Replacements in a minibinder against a sesame B3 domain-containing protein

Target, a B3 domain-containing protein from Sesamum, or possibly one domain of it: MTTFPNRIFAVLASIFLPVAEDCWKMKKVLTLSDVDGSSKLLLAKVLVQKHILPHVMCNPEEGEGVEINVWDVDTASEHMLVLKFWTSSKCFVFVKNWANDFVRRDLEEKDQIGLRWDDENSCLEFTLLKKKRT

Starting binder, 85 residues: GRLERALFMDRFRAALLPLAAAFLRVLGQGGRASARHFASLKESLRRIRDRYARQADDETRPQVERNARLLSGLFDDGADRFARQ

Computed backbone of the complex, before any changes:
Amino acid sequence: MTTFPNRIFAVLASIFLPVAEDCWKMKKVLTLSDVDGSSKLLLAKVLVQKHILPHVMCNPEEGEGVEINVWDVDTASEHMLVLKFWTSSKCFVFVKNWANDFVRRDLEEKDQIGLRWDDENSCLEFTLLKKKRT
Amino acid sequence: GRLERALFMDRFRAALLPLAAAFLRVLGQGGRASARHFASLKESLRRIRDRYARQADDETRPQVERNARLLSGLFDDGADRFARQ
């Protein structure tokens, strides 16, 4: 649980004591299928196994998938996505609120996003690292 | 390149630092005048964000917008705490 003084410190540290760009351990250049309204974000199996699965209680390969809280650092908002594993393509996918919560904020093919796990708040963090060329 | 973007972000952070310092001083004062100070801080922040976002390149602009949004949200949280007194 984050108290107001701890939130102040975390926010100010995030702004004034920046981490290196490579702290976003999972990066993806969005493909057309990630932004076409099908509400799915495909992630490489190795990256999810390395950076997300150690922090979740359930195996998304079993059952209906795993709910993951996602903090959007760009908009300071909390979201919930469902992480599933698609056996046919052998990849992990975020589904459900991906289109409504993220694609609607004008994400486009070839935008680069970043993801990282936040141990303090037990959530995944999201940011737009690079907008496609304009 | 990378160095020019880092220097740009350093200048942006230097412009934000006085607002963060003022925010902390306002939190120590409390009261109705403090709520007005948060509103003034948000307006100053908006002007700084607009200036730096216009100058930023495509790789840097998201960080300008992110930092401004985070600080603005902190100002909102401060104002909300005093509005309930």

The site centres on a largely hydrophobic, helical stretch of the target: F4, I8, V11, L12, I15 and F16. Binder helices 1 and 3 cover it, while binder R13, R66 and D77 add polar contacts. All structures and outcomes here are computed predictions, not laboratory measurements. Each candidate makes replacements in the running best, initially the starting binder.

The first candidate is D58→M/R69→E/L74→Y/R81→F. Binder L74 sits against target I8, V11 and L12, and R81 against target F4; the other two have no steady partner. Predicted binding shows a loss relative to the running best, with no reliable placement on the target. Tyrosine may fit poorly in the leucine's space, but its effect is not isolated.

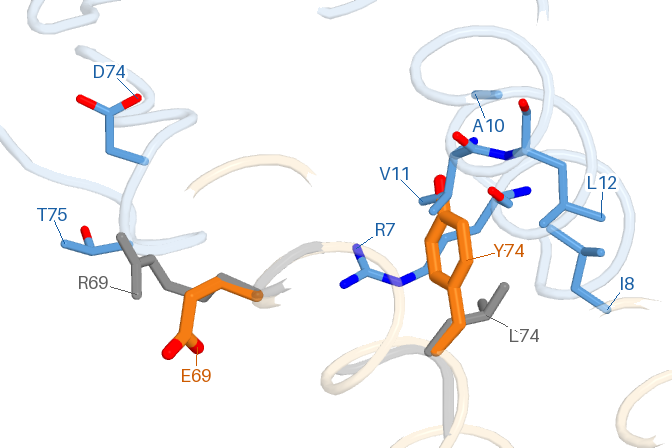
L74→Y/R69→E on the earlier pose near target I8, V11 and L12, with old side chains gray, new ones orange and target residues blue. Here and below, any dashes link polar atoms that lie close in one sampled model; some don't hold up in repeat predictions, and the text doesn't count them.

E59→I changes a binder loop residue with no lasting target contact. The predicted direction is roughly level. Isoleucine finds no partner either, which probably explains the indifference.

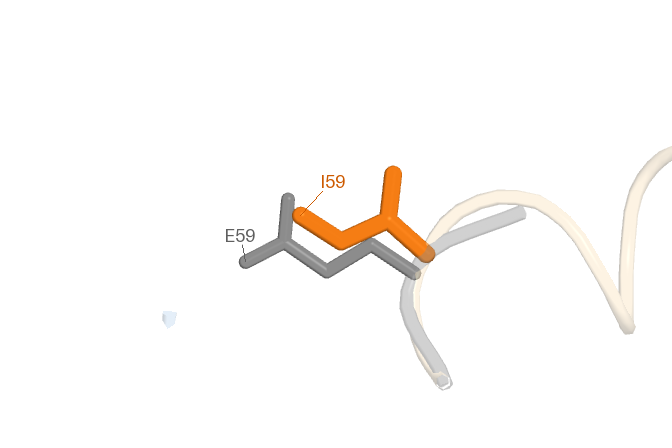
E59→I, with no target residue near enough to draw.

F23→L/L27→M/D58→S/N67→R alters the loop and the binder's contacts from F23 to target I8, L27 to target F4 and N67 to target I15. The modelled grip loosens. The pose becomes uncertain, so no particular contact can be blamed.

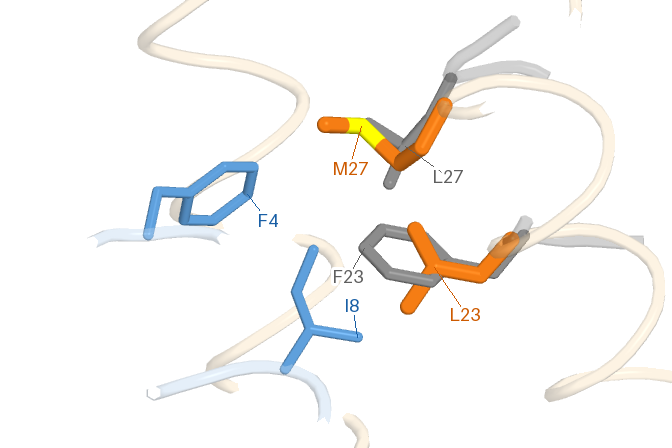
L27→M/F23→L on the earlier pose, beside target F4 and I8.

L17→I/L27→M/N67→S/L74→Y replaces residues touching, in order, target F16, F4, I15 and the I8, V11, L12 patch. The prediction is a setback. No dependable pose emerges, perhaps because so much of the hydrophobic face is reshaped together.

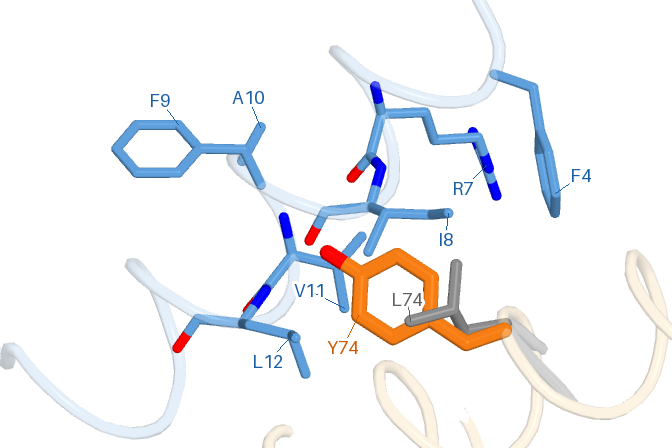
L74→Y on the earlier pose, near target I8, V11 and L12.

In F23→W/L70→V/L71→I, the old F23 meets target I8, L71 meets target I15, and L70 grazes target V11, S14, I15 and A76. Compared with the running best, predicted binding is looser, and the placement is unclear. Tryptophan's bulk could contribute, as could valine and isoleucine, whose branching near the backbone suits helices less well than leucine does.

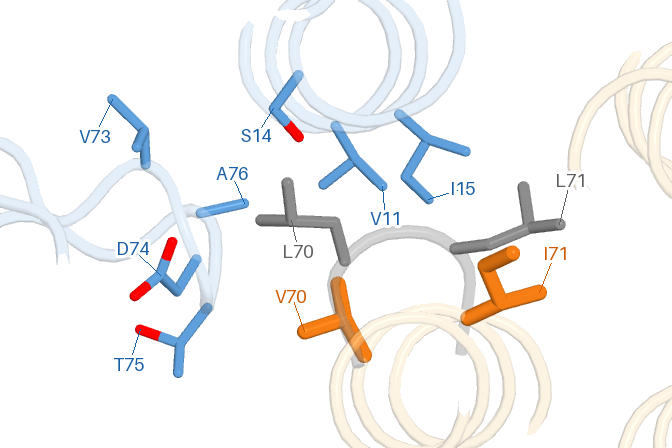
L70→V/L71→I near target V11, S14, I15 and A76.

L27→F enlarges a helix 1 residue resting on target F4. The computed result is near parity with the running best. Phenylalanine reaches target I8 as well as F4, so there seems to be room for a ring but little reward. Leucine stays.

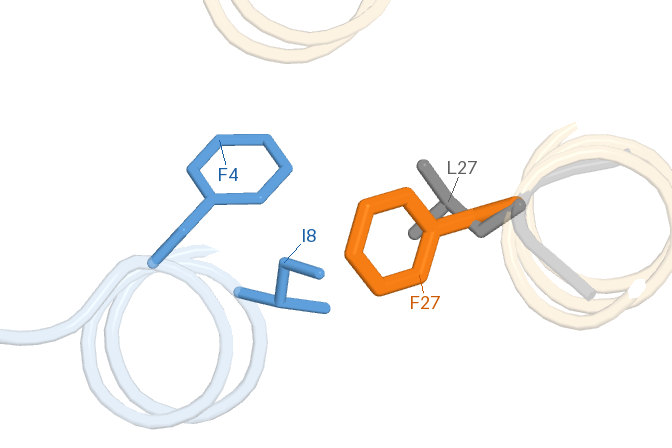
L27→F beside target F4 and I8.

P62→W replaces a helix 3 proline that has no steady target contact. Predicted binding moves sharply upward, and this becomes the running best. Tryptophan lies against target L128, in a strand. Binder R66 gains a hydrogen bond to the backbone of target V73 and a salt bridge with target D74, which binder L70 now also contacts. The large ring probably anchors a second patch, and removing proline may also steady the helix.

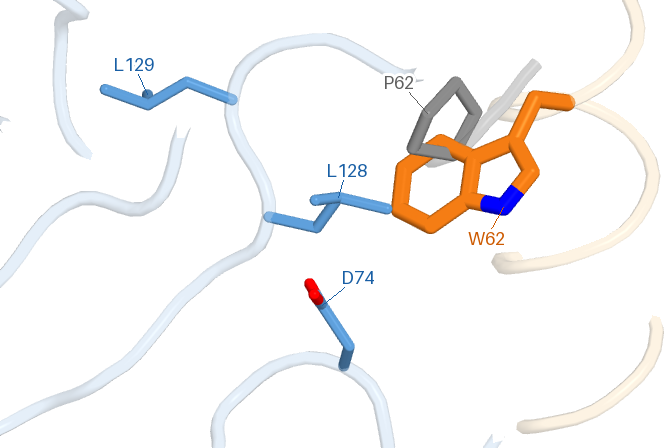
P62→W near target D74, L128 and L129.

Next is A20→T/R66→S/L70→H/R81→H. Binder A20 touches target F16, R66 bonds to target S14, V73 and D74, L70 covers target I15, D74 and T75, and R81 meets target F4. The predicted grip is greatly loosened, leaving no trustworthy pose. Serine is probably too short to maintain the arginine's network, though the other replacements may share the cost.

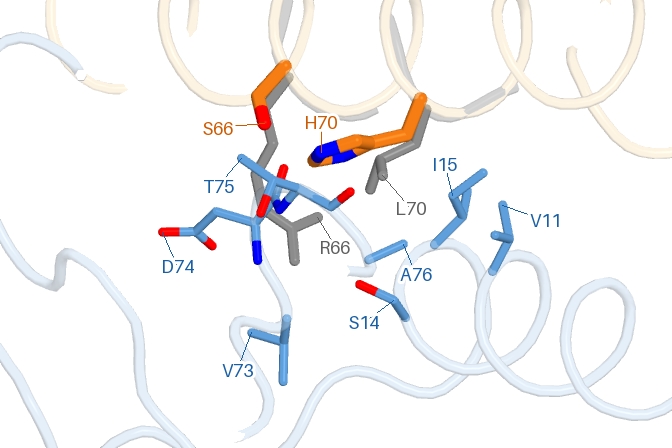
L70→H/R66→S on the earlier pose, near target S14, I15, V73 and D74.

R66→I/L70→A/L74→Y changes the same polar network and its neighbour, along with the leucine on target I8, V11 and L12. It amounts to a large predicted setback, with no settled position for the binder. Isoleucine's side chain cannot hydrogen bond and alanine covers little surface, both plausible causes alongside the bulkier tyrosine.

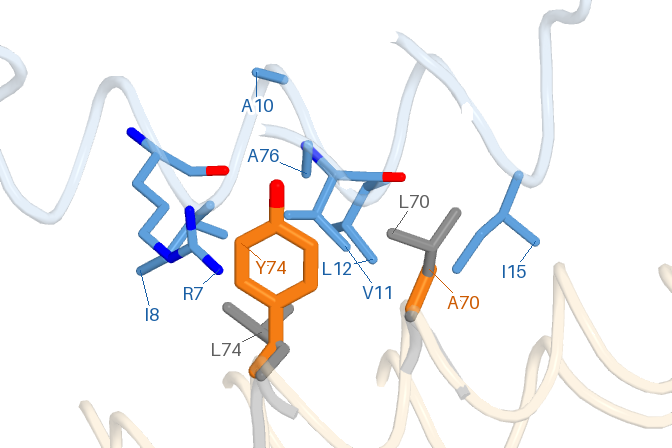
L74→Y/L70→A on the earlier pose, near target I8, V11, L12 and I15.

In E4→R/A22→D/E59→D/Q63→K, binder E59 brushes target L129 and the rest have no consistent contact. The set produces tighter predicted binding and is carried forward. Binder K63 now skims target L129, the other new residues lack steady partners, and R66 adds a hydrogen bond to the backbone of target S14. These small shifts do not clearly explain the gain.

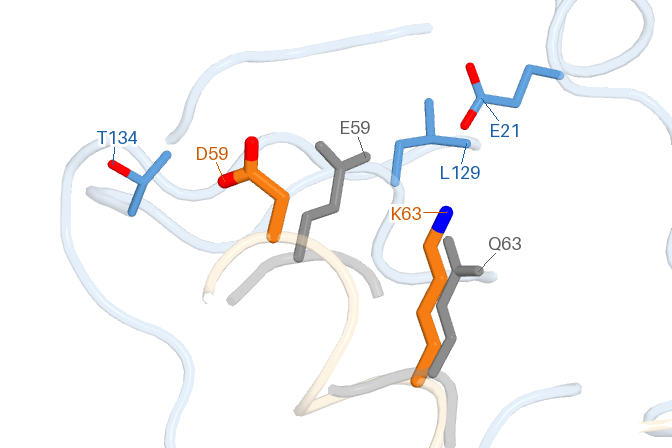
E59→D/Q63→K near target E21, L129 and T134.

Q55→E puts a charge on a helix 2 position with no regular target contact. Predicted binding is about on a par with the running best, and Q55 stays. Glutamate also has no partner; binder W62 picks up target K130 without evident benefit.

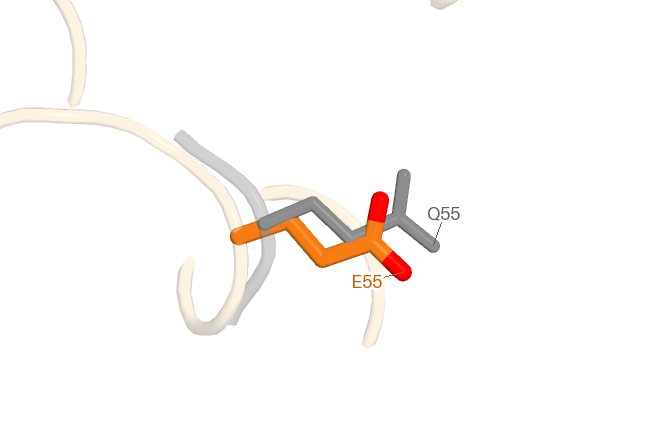
Q55→E, with no target residue within drawing range.

R66→M replaces the arginine that hydrogen bonds to target S14 and V73 and pairs with target D74. The predicted direction is steeply downward. Methionine still rests against target D74 but makes neither the hydrogen bonds nor the salt bridge. As the only replacement, it suggests that this position depends on arginine's charged, bond-donating tip, for which a long nonpolar chain is no substitute.

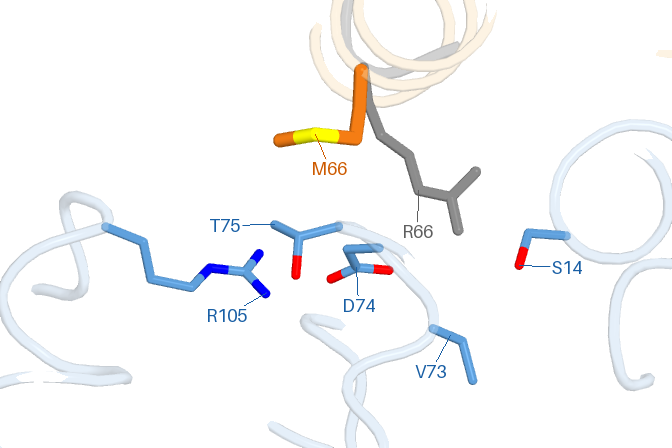
R66→M near target S14, V73 and D74.

L24→K/D77→Y/R81→F alters binder L24, on target L12, and binder D77 and R81, both on target F4. D77 also forms a salt bridge with target R7. The expected grip slackens. K24 still touches target L12, Y77 leans on target R7 without the charge pairing, and F81 has no steady contact. Losing the salt bridge and placing a charge beside a leucine are both possible costs.

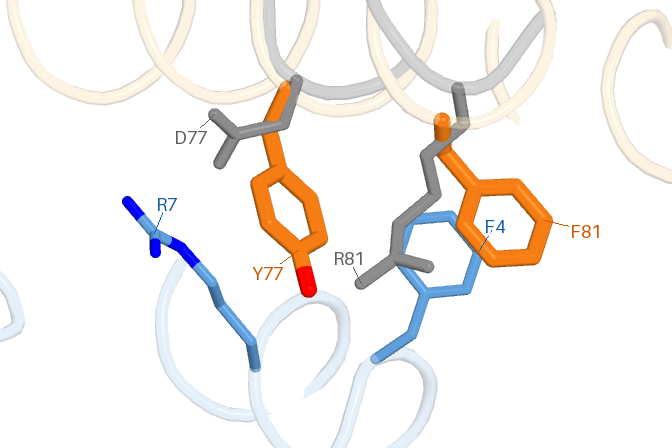
D77→Y/R81→F beside target F4 and R7.

In G1→S/R13→F/R81→Y, binder G1 has no stable partner and R81 touches target F4. Binder R13 hydrogen bonds to the backbone of target I15 and contacts target F16 and P18. The prediction is an improvement, and all three are kept. F13 gives up the hydrogen bond and lies on target I15 and F16, Y81 holds target F4, and S1 stays free. Binder W62 and D77 add packing against target K130 and R7, respectively. Aromatic rings plausibly suit these hydrophobic partners, but the credit cannot be divided.

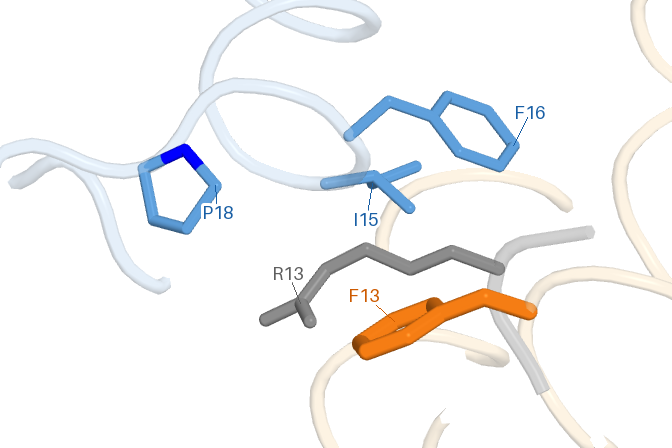
R13→F near target I15, F16 and P18.

D10→M/A35→R/N67→L/L74→V changes two residues without steady contacts, plus N67 on target I15 and L74 on target I8, V11 and L12. The result is a heavy loss in predicted binding, and the pose is unresolved. Valine may be too short for that patch, although losing N67 could matter as much.

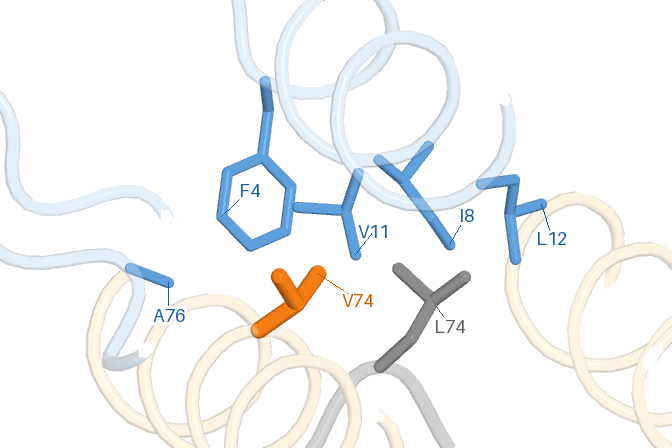
L74→V near target I8, V11 and L12.

In L16→V/W62→M/L71→F/G78→F, binder L16 touches target F16, W62 spans target L128 through K131, L71 meets target I15, and G78 just reaches target F4. Predicted binding falls far below the running best, with no convincing placement. Removing the broad tryptophan ring and crowding helix 3 with phenylalanines are both possible reasons.

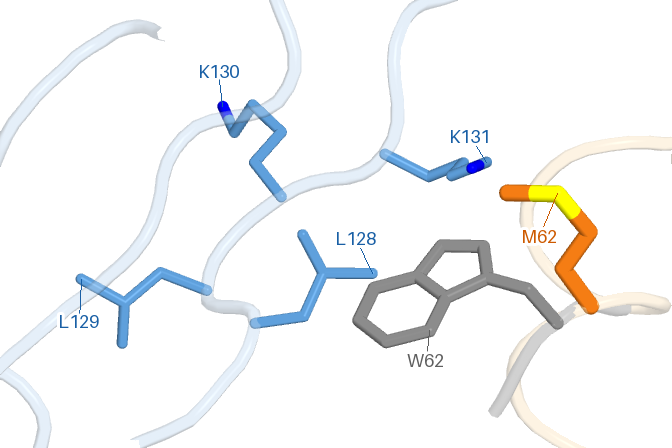
W62→M on the earlier pose, beside target L128, L129, K130 and K131.

The overall best carries G1→S/E4→R/R13→F/A22→D/E59→D/P62→W/Q63→K/R81→Y. It is predicted to bind far better than the start, with a confidently modelled interface.

Final binder: SRLRRALFMDRFFAALLPLAADFLRVLGQGGRASARHFASLKESLRRIRDRYARQADDDTRWKVERNARLLSGLFDDGADYFARQ

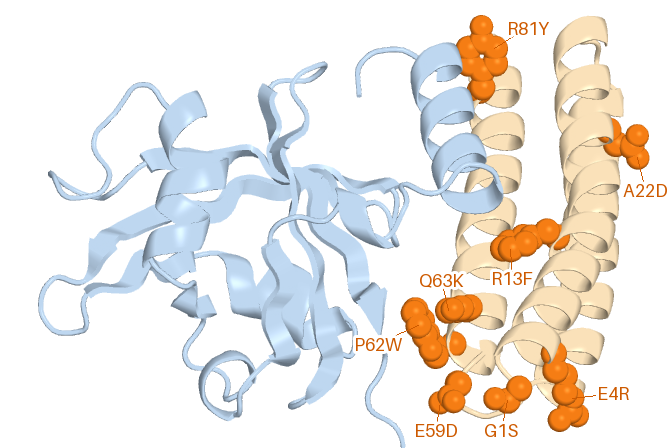
The final complex, with the target pale blue, the binder pale orange and side chains that differ from the start as orange spheres.

The predictions favor a binder that covers the target's hydrophobic helical stretch and also reaches the strand and loop at target L128 through K131. The clearest evidence is for tryptophan at binder position 62, which supplies that reach, and arginine at 66, which links target S14, V73 and D74.

Support elsewhere comes mostly from contacts and grouped replacements. The favored binder surrounds target F16 with nonpolar F13, L16, L17 and A20, and covers target F4, I8, V11 and L12 with F23, L24, L27, L74 and Y81; phenylalanine also serves at 27. Binder N67, L70 and L71 meet target I15. Acidic D77 pairs with target R7, and in the final model D59 pairs with target R133, though binder R5 brings a like charge close to that arginine.

The predictions argue against trading binder R66 for a nonpolar side chain. They also counsel caution in removing W62 or the D77 salt bridge, or replacing N67, L70, L71 or L74: every candidate that does so fares worse, although always alongside other replacements.